An exposed phenylalanine on a helix near the C-terminus marked the binding site on the target, the HI0074 family nucleotidyltransferase substrate-binding subunit from Rickettsieae. A 92-residue helical minibinder was mutated against this site in successive rounds, with each variant built on and compared with the best design so far, termed the reference. All structures and effects on binding were computed, and should be read as plausible estimates that were never measured.

Target sequence: MKDPKIELGFLKLSRALISLEDIAFKPQQEDRSNIDASIQRFEFTIELFWKLLRVILESKGVAVQYPKDVLREAFKGHLIDHEQEWLKMLLDRNVTSHTYDEQLADRIYNNIKSYIPILRSTFDRLNFIKDSII

Starting binder sequence: SDDEVDNSPEARAALEAMIEAALNGDTEAKASAARRYLRATGRTRLSPESAAKVVRSVPRSYRGTVAASLYKLLKKTRNGEEFKRAFVEVLQ

In silico complex, binder last:
């Protein structure tokens, strides 16, 4: 089971998730620049994540195009848990594309910190079982 | 028997610390807690079955990261492939 698209997707997502974890959980000194970097890396991580799920679903004969549909099919197929949390992540990703407000950015940054454990455990599970699900 | 989940205070505390570190996104604390867990259980001869039971015992949302954290250390052992298979089965 060596689909090059899926293997590349896991590699890219692994690097993106590490990068997000590195910036979001740095020791808190007074540096607001972590907020902007965390939001940007979150957006990229979410994009890589749902695209990886889409490619996995395609390998199983499930063709879906839009991120919400991908997440719903991934939940039905037991690739992810916490469907509602994943939908919240998509909403926050969409809002951050238009974020000009420091209070909104602060709220989304705090949400991102609560999402990272879900992202990490989901990635770790999928990566661990990838040979048996593809 | 050594196949049962280790309930020592040290092993339980380390497992809880691993979950808490995962919740806080603290990668180094998670790795440290995984090392503590294996030290606390290593003298009781942690089997692949027992390790899988431990992973099953954590809340579902943390099983992936707990399994991955333990496997980073267990893959180097003679039974590494057996641990991997046991964790794959629990995580499916």
């Amino acid at each position: 089971m060596k689909d090059p698209k899926i293997e590349l997707g896991f590699l890219k997502l692994s690097r993106a998730l590490i990068s997000l974890e590195d910036i979001a959980f740095k020791p808190q000194q007074e540096d607001r620049s972590n907020i902007d970097a965390s939001i940007q890396r979150f957006e990229f991580t979410i994009e890589l994540f749902w695209k990886l799920l889409r490619v996995i679903l395609e390998s199983k004969g499930v063709a879906v195009q839009y991120p919400k549909d991908v997440l719903r099919e991934a939940f039905k197929g037991h690739l992810i848990d916490h469907e509602q949390e994943w939908l919240k992540m998509l909403l926050d990703r969409n809002v951050t594309s238009h974020t000009y407000d420091e209070q909104l950015a602060d709220r989304i940054y705090n949400n991102i910190k609560s999402y990272i454990p879900i992202l990490r455990s989901t990635f770790d599970r999928l990566n661990f079982i990838k040979d048996s699900i593809i | 028997s050594d196949d049962e989940v280790d309930n020592s205070p040290e092993a339980r505390a380390a497992l809880e610390a691993m979950i808490e570190a995962a919740l806080n996104g603290d990668t180094e604390a998670k790795a440290s807690a995984a090392r503590r867990y294996l030290r606390a259980t290593g003298r009781t001869r942690l089997s692949p079955e027992s390790a899988a039971k431990v992973v099953r015992s954590v809340p579902r949302s943390y099983r992936g990261t707990v399994a991955a954290s333990l496997y980073k250390l267990l893959k180097k052992t003679r039974n590494g492939e057996e641990f991997k298979r046991a964790f794959v089965e629990v995580l499916q």

In the starting model, binder residues Tyr71 in helix 4 and Lys84, Phe87, Val88 and Leu91 in helix 5 gathered around that phenylalanine, target Phe128. Along the same target helix, Ser121 formed backbone hydrogen bonds with binder Ser61, Gly64 and Thr65. Binder Arg60, in a loop, made a salt bridge to target Asp81.

In round 1, Ala68Phe + Leu91Ser was predicted to impair binding severely. Binder Ala68, in helix 4, had rested against target Asp124, while Leu91 had packed on target Arg125 and Phe128 and made a backbone hydrogen bond to Arg125. The variant could not be placed reliably on the target. Crowding by the new ring and loss of the leucine's hydrophobic surface were both possible causes, and the pair was discarded.

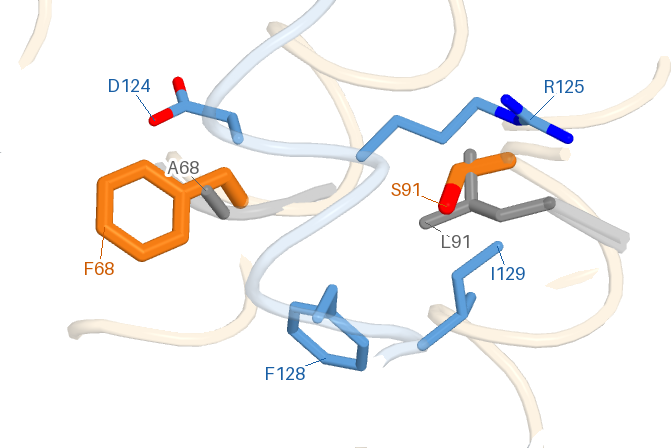
Ala68Phe + Leu91Ser laid onto the earlier pose near target Asp124, Arg125, Phe128 and Ile129, with old side chains in gray, new ones in orange and target residues in blue. Dashes in these pictures mark polar contacts in a single prediction; a bond that most other predictions lack is treated as absent in the text.

With Ala68Gly on the binder in round 2, predicted affinity decreased relative to the reference. Without its methyl group, the position lost its packing on target Asp124 and only grazed Phe128. Binder Thr65 also lost its contacts with target Ser121, and Gln92 its hydrogen bond to target Ser132. Glycine may have both left a gap and loosened helix 4, so alanine was retained.

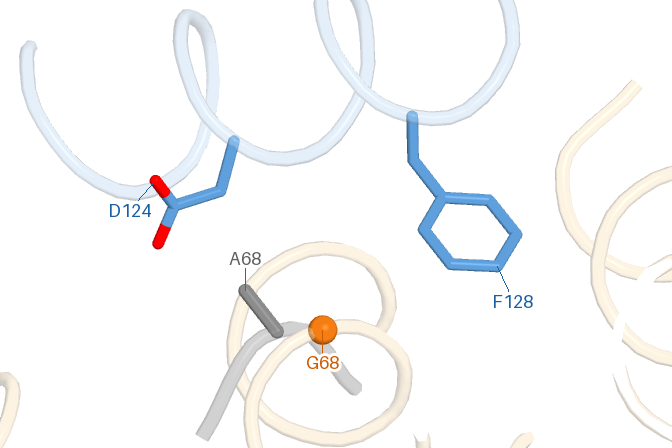
Ala68Gly with target Asp124 and Phe128.

Round 3 examined Glu16Arg + Thr27Arg, and the prediction was enhanced binding. Binder position 16, in helix 1, had no lasting target contact before or after. In helix 2, Thr27 had likewise made none, but Arg27 packed on target Glu21 and formed salt bridges with Glu21 and Asp22, despite coming near the positive Arg120. A long cationic side chain reaching this acidic pair was the likely source of the gain, although it was not tested alone. Both mutations entered the reference.

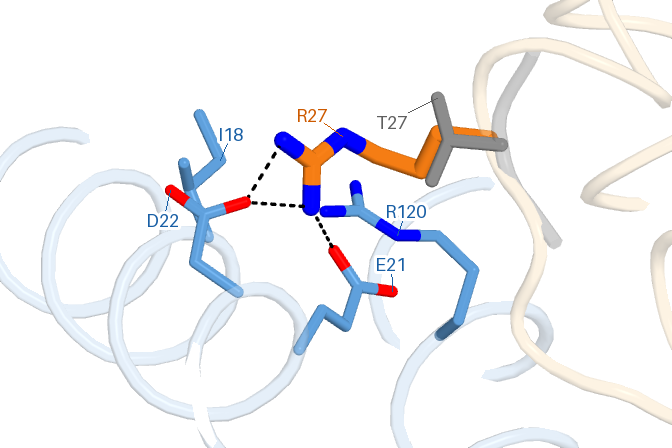
Thr27Arg with target Ile18, Glu21, Asp22 and Arg120.

In round 4, Tyr62Phe + Thr65Ala was predicted to weaken binding greatly. Binder loop residue 62 brushed target Pro117 and Ser121 with either ring. Ala65 kept the packing and backbone hydrogen bond to target Ser121 but lost the threonine's hydrogen bond to Asp124. Each mutation removed a hydroxyl group, and their shares of the loss could not be separated. Neither was kept.

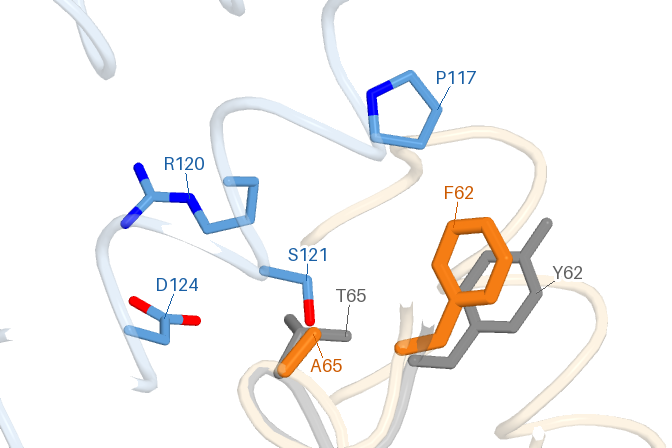
Tyr62Phe + Thr65Ala with target Pro117, Arg120, Ser121 and Asp124.

For the Thr65Ser variant of round 5, computed affinity rose above that of the reference. Ser65 preserved both interactions with target Ser121 but also lacked the hydrogen bond to Asp124, which therefore appeared dispensable. Elsewhere, binder Lys30 no longer sat close to the like-charged target Arg120, and Val88 stopped packing on target Ile129. A small, unbranched polar residue may have fitted this close approach of the helices better, though the contacts did not settle the reason. The mutation was carried forward.

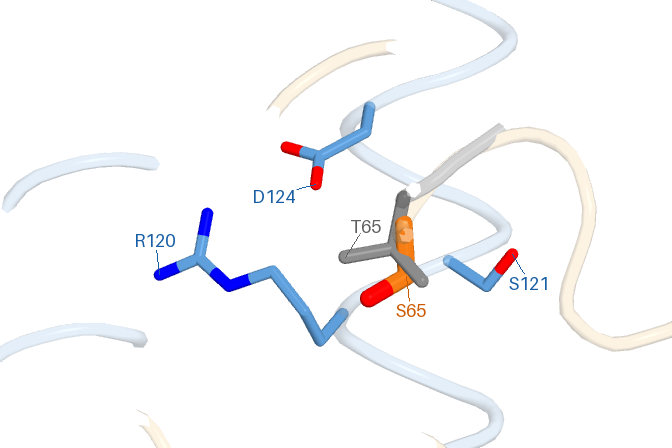
Thr65Ser with target Arg120, Ser121 and Asp124.

Round 6 looked at Tyr62Phe + Val88Thr, for which the prediction was sharply reduced binding. Binder Tyr62 packed on target Pro117 in the current reference, whereas Phe62 only skimmed Pro117 and Ser121. Val88 had packed on target Phe128, but Thr88 lay against Ile129 instead, and binder Lys30 returned to the vicinity of target Arg120. Threonine resembles valine in shape, but its hydroxyl was presumably a poor match for this nonpolar patch. The reference stood.

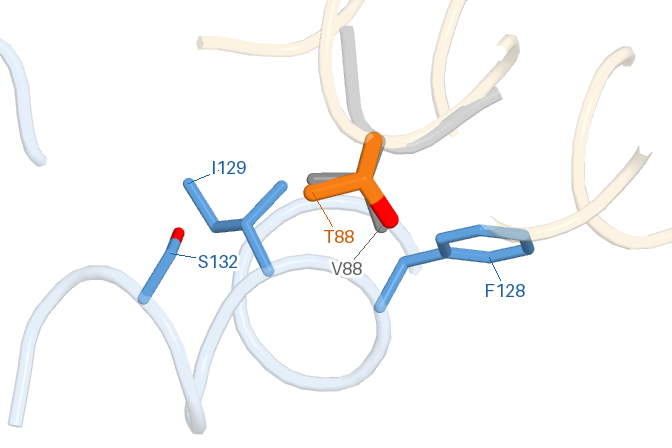
Val88Thr with target Phe128, Ile129 and Ser132.

Tyr62Phe alone, in round 7, probably impaired binding, according to the prediction, and was not adopted. Packing on target Pro117 again gave way to marginal contact with Pro117 and Ser121, suggesting that the hydroxyl helped seat the ring in this design. The loss was smaller than in round 6, which had the same reference, implying that Val88Thr had added a cost of its own.

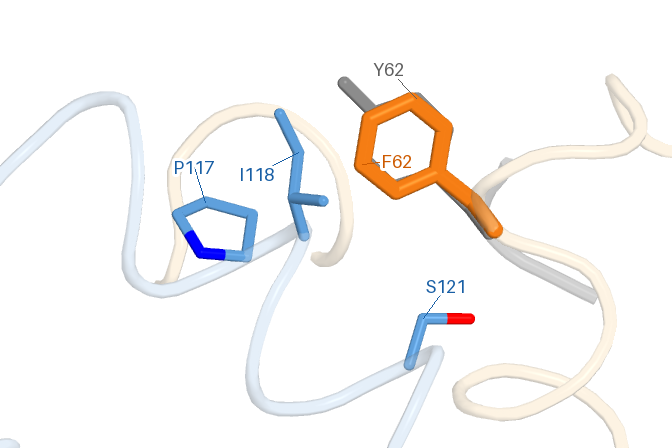
Tyr62Phe with target Pro117, Ile118 and Ser121.

With Phe83Tyr + Gln92Leu in round 8, predicted affinity roughly matched the reference. Binder position 83, in helix 5, made no persistent target contact in either form. At the binder's C-terminus, leucine gave up the glutamine's hydrogen bond to target Ser132, packed on Ile129 and Ser132, and made a backbone hydrogen bond to Arg125. The exchange of polar for nonpolar contact seemed to balance out, and neither mutation was retained.

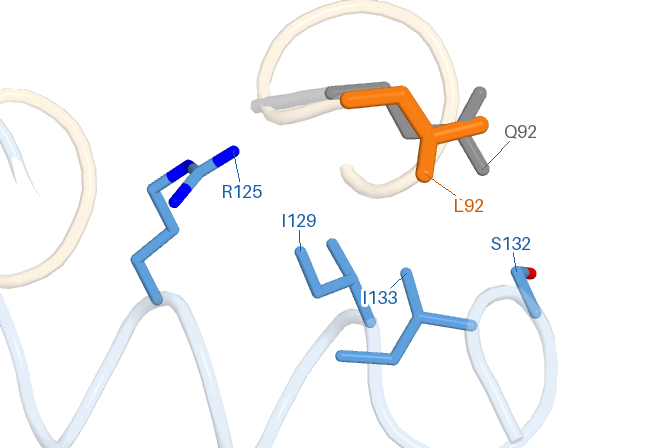
Gln92Leu with target Arg125, Ile129, Ser132 and Ile133.

Round 9 tested Leu23Lys + Tyr71Phe, and the computed outcome was stronger binding. Binder residue 23, in helix 1, remained at the fringe of target Pro117, and residue 71 packed on target Phe128 before and after. Binder Arg27 was no longer close to target Arg120. A purely hydrophobic ring may have suited Phe128 better, but the contacts changed too little to credit either mutation. The pair became part of the reference.

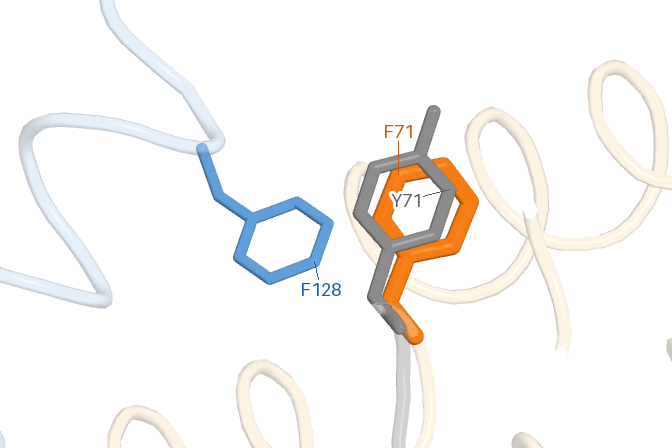
Tyr71Phe with target Phe128.

In round 10, Lys23Arg + Arg27His was predicted to impair binding. Binder position 23 still made only glancing contact with target Pro117. His27 hydrogen-bonded to target Glu21, but the packing and the salt bridges to Glu21 and Asp22 were gone. Being shorter and mostly uncharged, histidine was probably an inadequate partner for the two carboxylates. The variant was set aside.

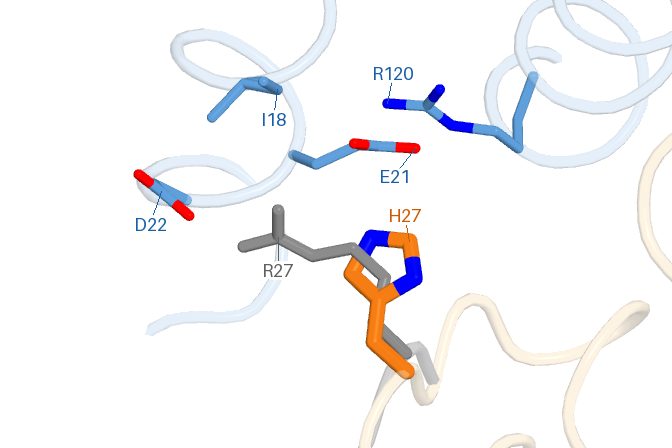
Arg27His with target Ile18, Glu21, Asp22 and Arg120.

For Tyr62Phe + Ala68Thr in round 11, modelled affinity was about level with the reference, which was left unchanged. Binder Thr68 packed on target Asp124 as alanine had, while neighbouring Ala67 lost its packing on target Phe128. This time it was Phe62 that packed on target Pro117, where Tyr62 had made only light contact. The effect of removing this hydroxyl thus appeared to depend on the surrounding sequence.

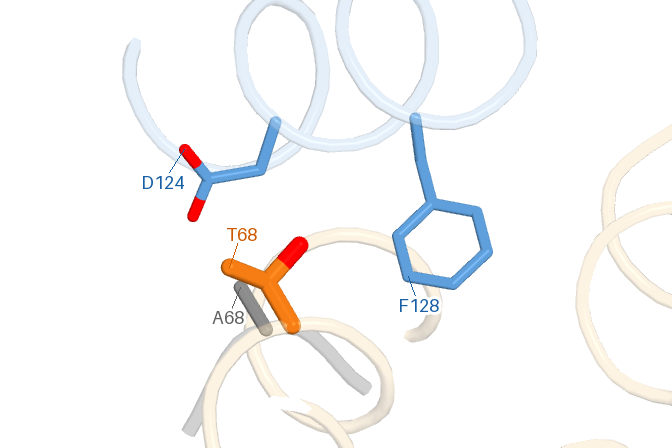
Ala68Thr with target Asp124 and Phe128.

Round 12 examined Gln92Leu by itself, and the prediction was no real change in binding. Both binder residues made the backbone hydrogen bond to target Arg125, and leucine again traded the hydrogen bond to Ser132 for packing on Ile129 and Ser132. This edge of the site apparently accepted either chemistry, and glutamine stayed.

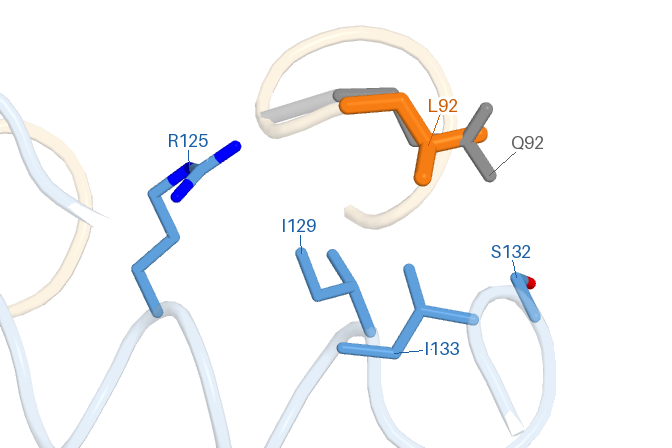
Gln92Leu with target Arg125, Ile129, Ser132 and Ile133.

Gly64Met, in round 13, was predicted to cause a large drop in binding. Binder Gly64, in helix 4, had made a backbone hydrogen bond to target Ser121. Methionine instead packed on target Asp124, Arg125 and Phe128, and the binder shifted. Binder Arg27 lost its salt bridge to target Asp22, Arg60 its packing on Asp81, and Ser61 its hydrogen bond to His82. There was seemingly no room for a long side chain here, so its new contacts came at the expense of others across the interface. Glycine was kept.

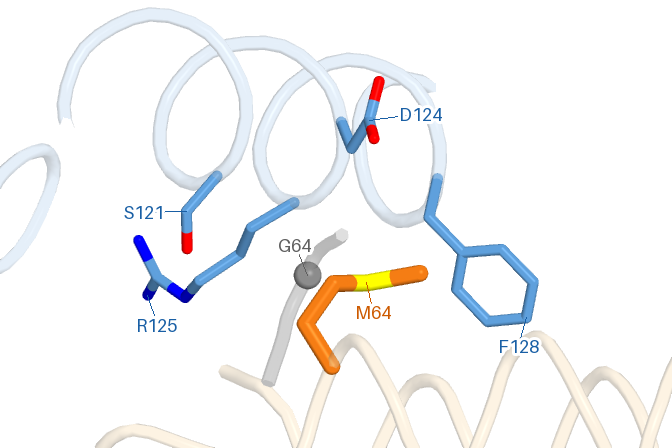
Gly64Met with target Ser121, Asp124, Arg125 and Phe128.

With Gly25Phe on the binder in round 14, predicted affinity was comparable to that of the reference. The loop glycine had lain just within reach of the target's Phe25 and Pro117, whereas the new ring packed on both and also on target Glu21, Ile116 and Arg120. The contacts did not explain why this added surface brought no gain, though replacing a flexible loop glycine can carry a conformational cost. The mutation was not taken up.

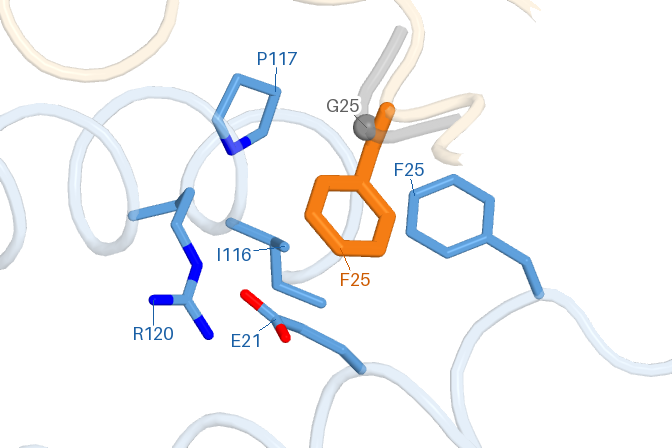
Binder Gly25Phe with target Glu21, Phe25, Ile116, Pro117 and Arg120.

Round 15 looked at Lys23Arg + Ala68Met, and the prediction was essentially unaltered binding. Binder Arg23 stayed peripheral to target Pro117, while Met68 kept the packing on target Asp124 and extended to Phe128. Position 68 could therefore accommodate a longer, flexible side chain, at least in this pairing. The apparent tolerance of Lys23Arg also pointed to Arg27His as the likelier cause of the loss in round 10. The reference was unchanged.

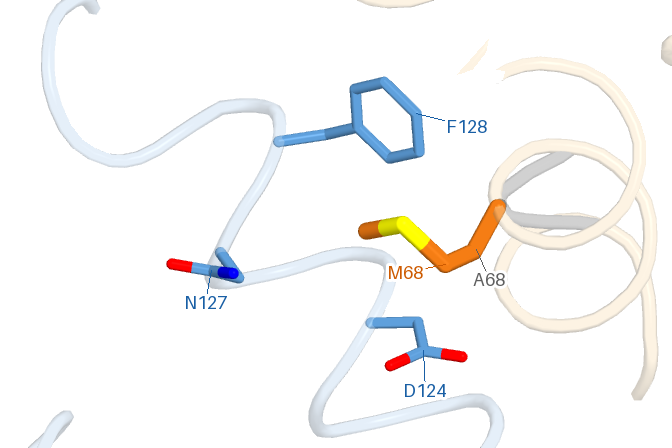
Ala68Met with target Asp124, Asn127 and Phe128.

In round 16, Arg27Tyr + Leu91Gln was predicted to impair binding heavily and was rejected. No trustworthy bound arrangement emerged, so new contacts could not be assigned. The pair removed both the binder charge facing target Glu21 and Asp22 and the leucine that packed on target Arg125 and Phe128. Either could have mattered, although round 1 had ended similarly with another polar residue at position 91.

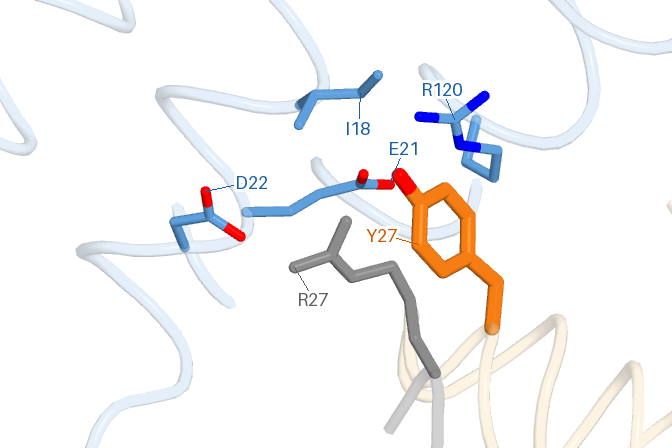
Arg27Tyr with target Ile18, Glu21, Asp22 and Arg120.

For Asn24Phe + Ser65Lys in round 17, computed affinity fell far below the reference, and the binder's placement was again uncertain. Binder Asn24, in helix 1, had only grazed target Phe25 and Pro117, whereas Ser65 had sat directly against target Ser121. A long, charged lysine plausibly did not fit that tight junction, but a contribution from the new phenylalanine could not be excluded. Both mutations were dropped.

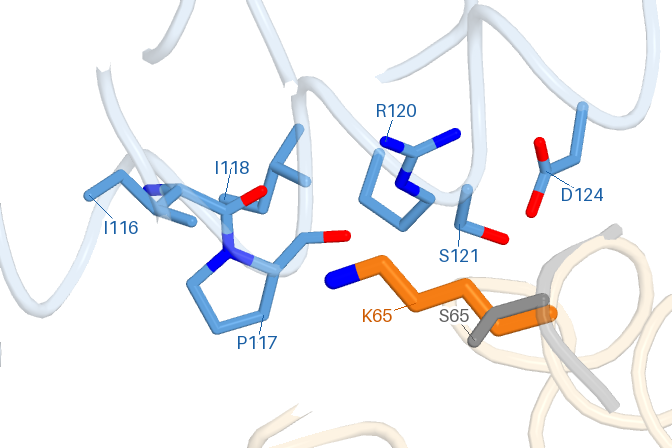
Ser65Lys laid onto the earlier pose, with target Ile116, Pro117, Ile118, Arg120, Ser121 and Asp124.

Round 18 tested Arg27Asn + Lys30Ala, and the prediction was reduced binding. Neither new residue in binder helix 2 kept a steady contact with the target. Lys30 had been only marginally in touch with target Arg120, so the loss of the Arg27 salt bridges to Glu21 and Asp22 was the more probable cause. New packing of binder Lys23 on target Pro117 did not make up the difference, and the variant was not kept.

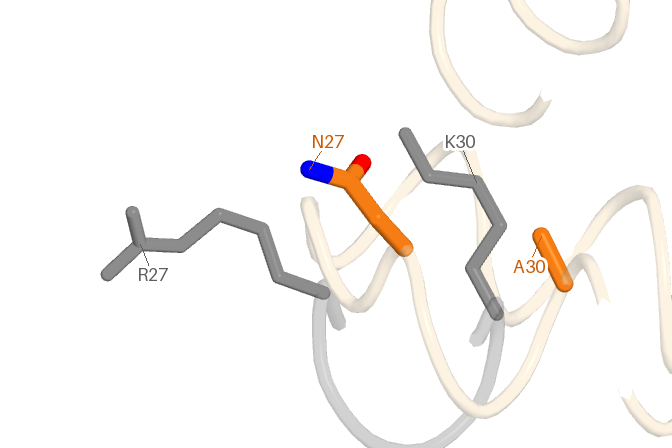
Arg27Asn + Lys30Ala, with the old binder laid onto the new pose and no target residue near enough to be drawn.

Ser61Asp, in round 19, was predicted to make little difference to binding. The binder's loop aspartate retained the serine's hydrogen bond and packing with target His82 and its backbone hydrogen bond to Ser121. It added packing on target Ile118 but placed a negative charge near Asp81, and the two effects may have cancelled. Serine remained.

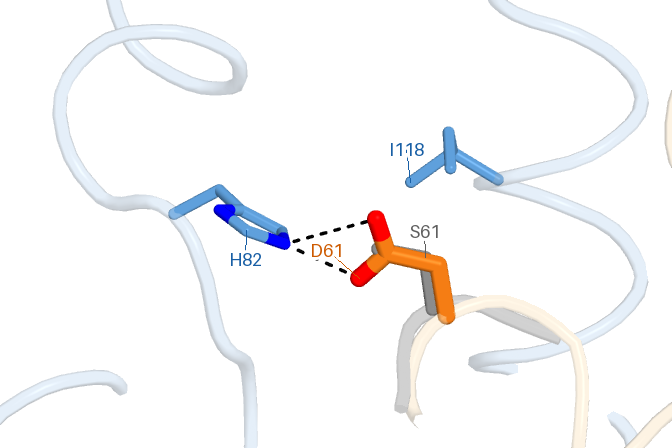
Ser61Asp with target His82 and Ile118.

The best design overall was the reference established in round 9, carrying Glu16Arg + Leu23Lys + Thr27Arg + Thr65Ser + Tyr71Phe. Its predicted binding was far better than that of the starting design, and its interface was modelled with confidence.

Final binder sequence: SDDEVDNSPEARAALRAMIEAAKNGDREAKASAARRYLRATGRTRLSPESAAKVVRSVPRSYRGSVAASLFKLLKKTRNGEEFKRAFVEVLQ

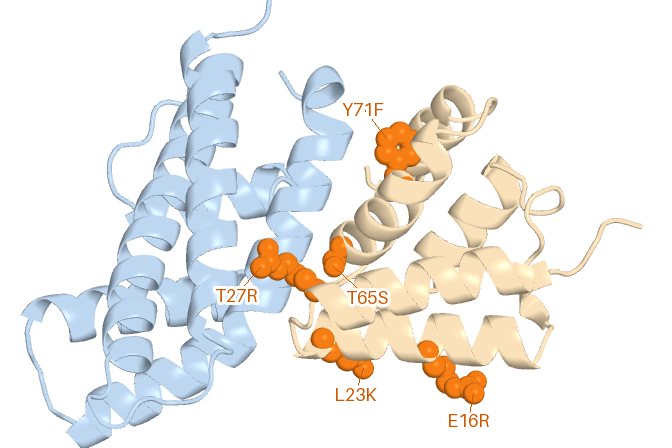
The final complex, with the target in pale blue, the binder in pale orange and side chains that differ from the start as orange spheres.

Overall, the predictions favored a hydrophobic cradle for target Phe128, built from binder Ala67, Phe71, Phe87, Val88 and Leu91. They also favored small residues, Gly64 and Ser65, where helix 4 met target Ser121, and a side chain at position 68 to cover target Asp124, for which alanine sufficed. Binder Arg27 was the preferred partner for target Glu21 and Asp22, while Arg60, which was never varied, paired with target Asp81. Positions 25, 61 and 92 tolerated the replacements tried without predicted benefit, and tyrosine was the safer choice at 62. The changes to avoid were bulk at 64, glycine at 68 and, on the evidence of paired mutations, a long side chain at 65, polar residues at 88 or 91, and loss of the positive charge at 27.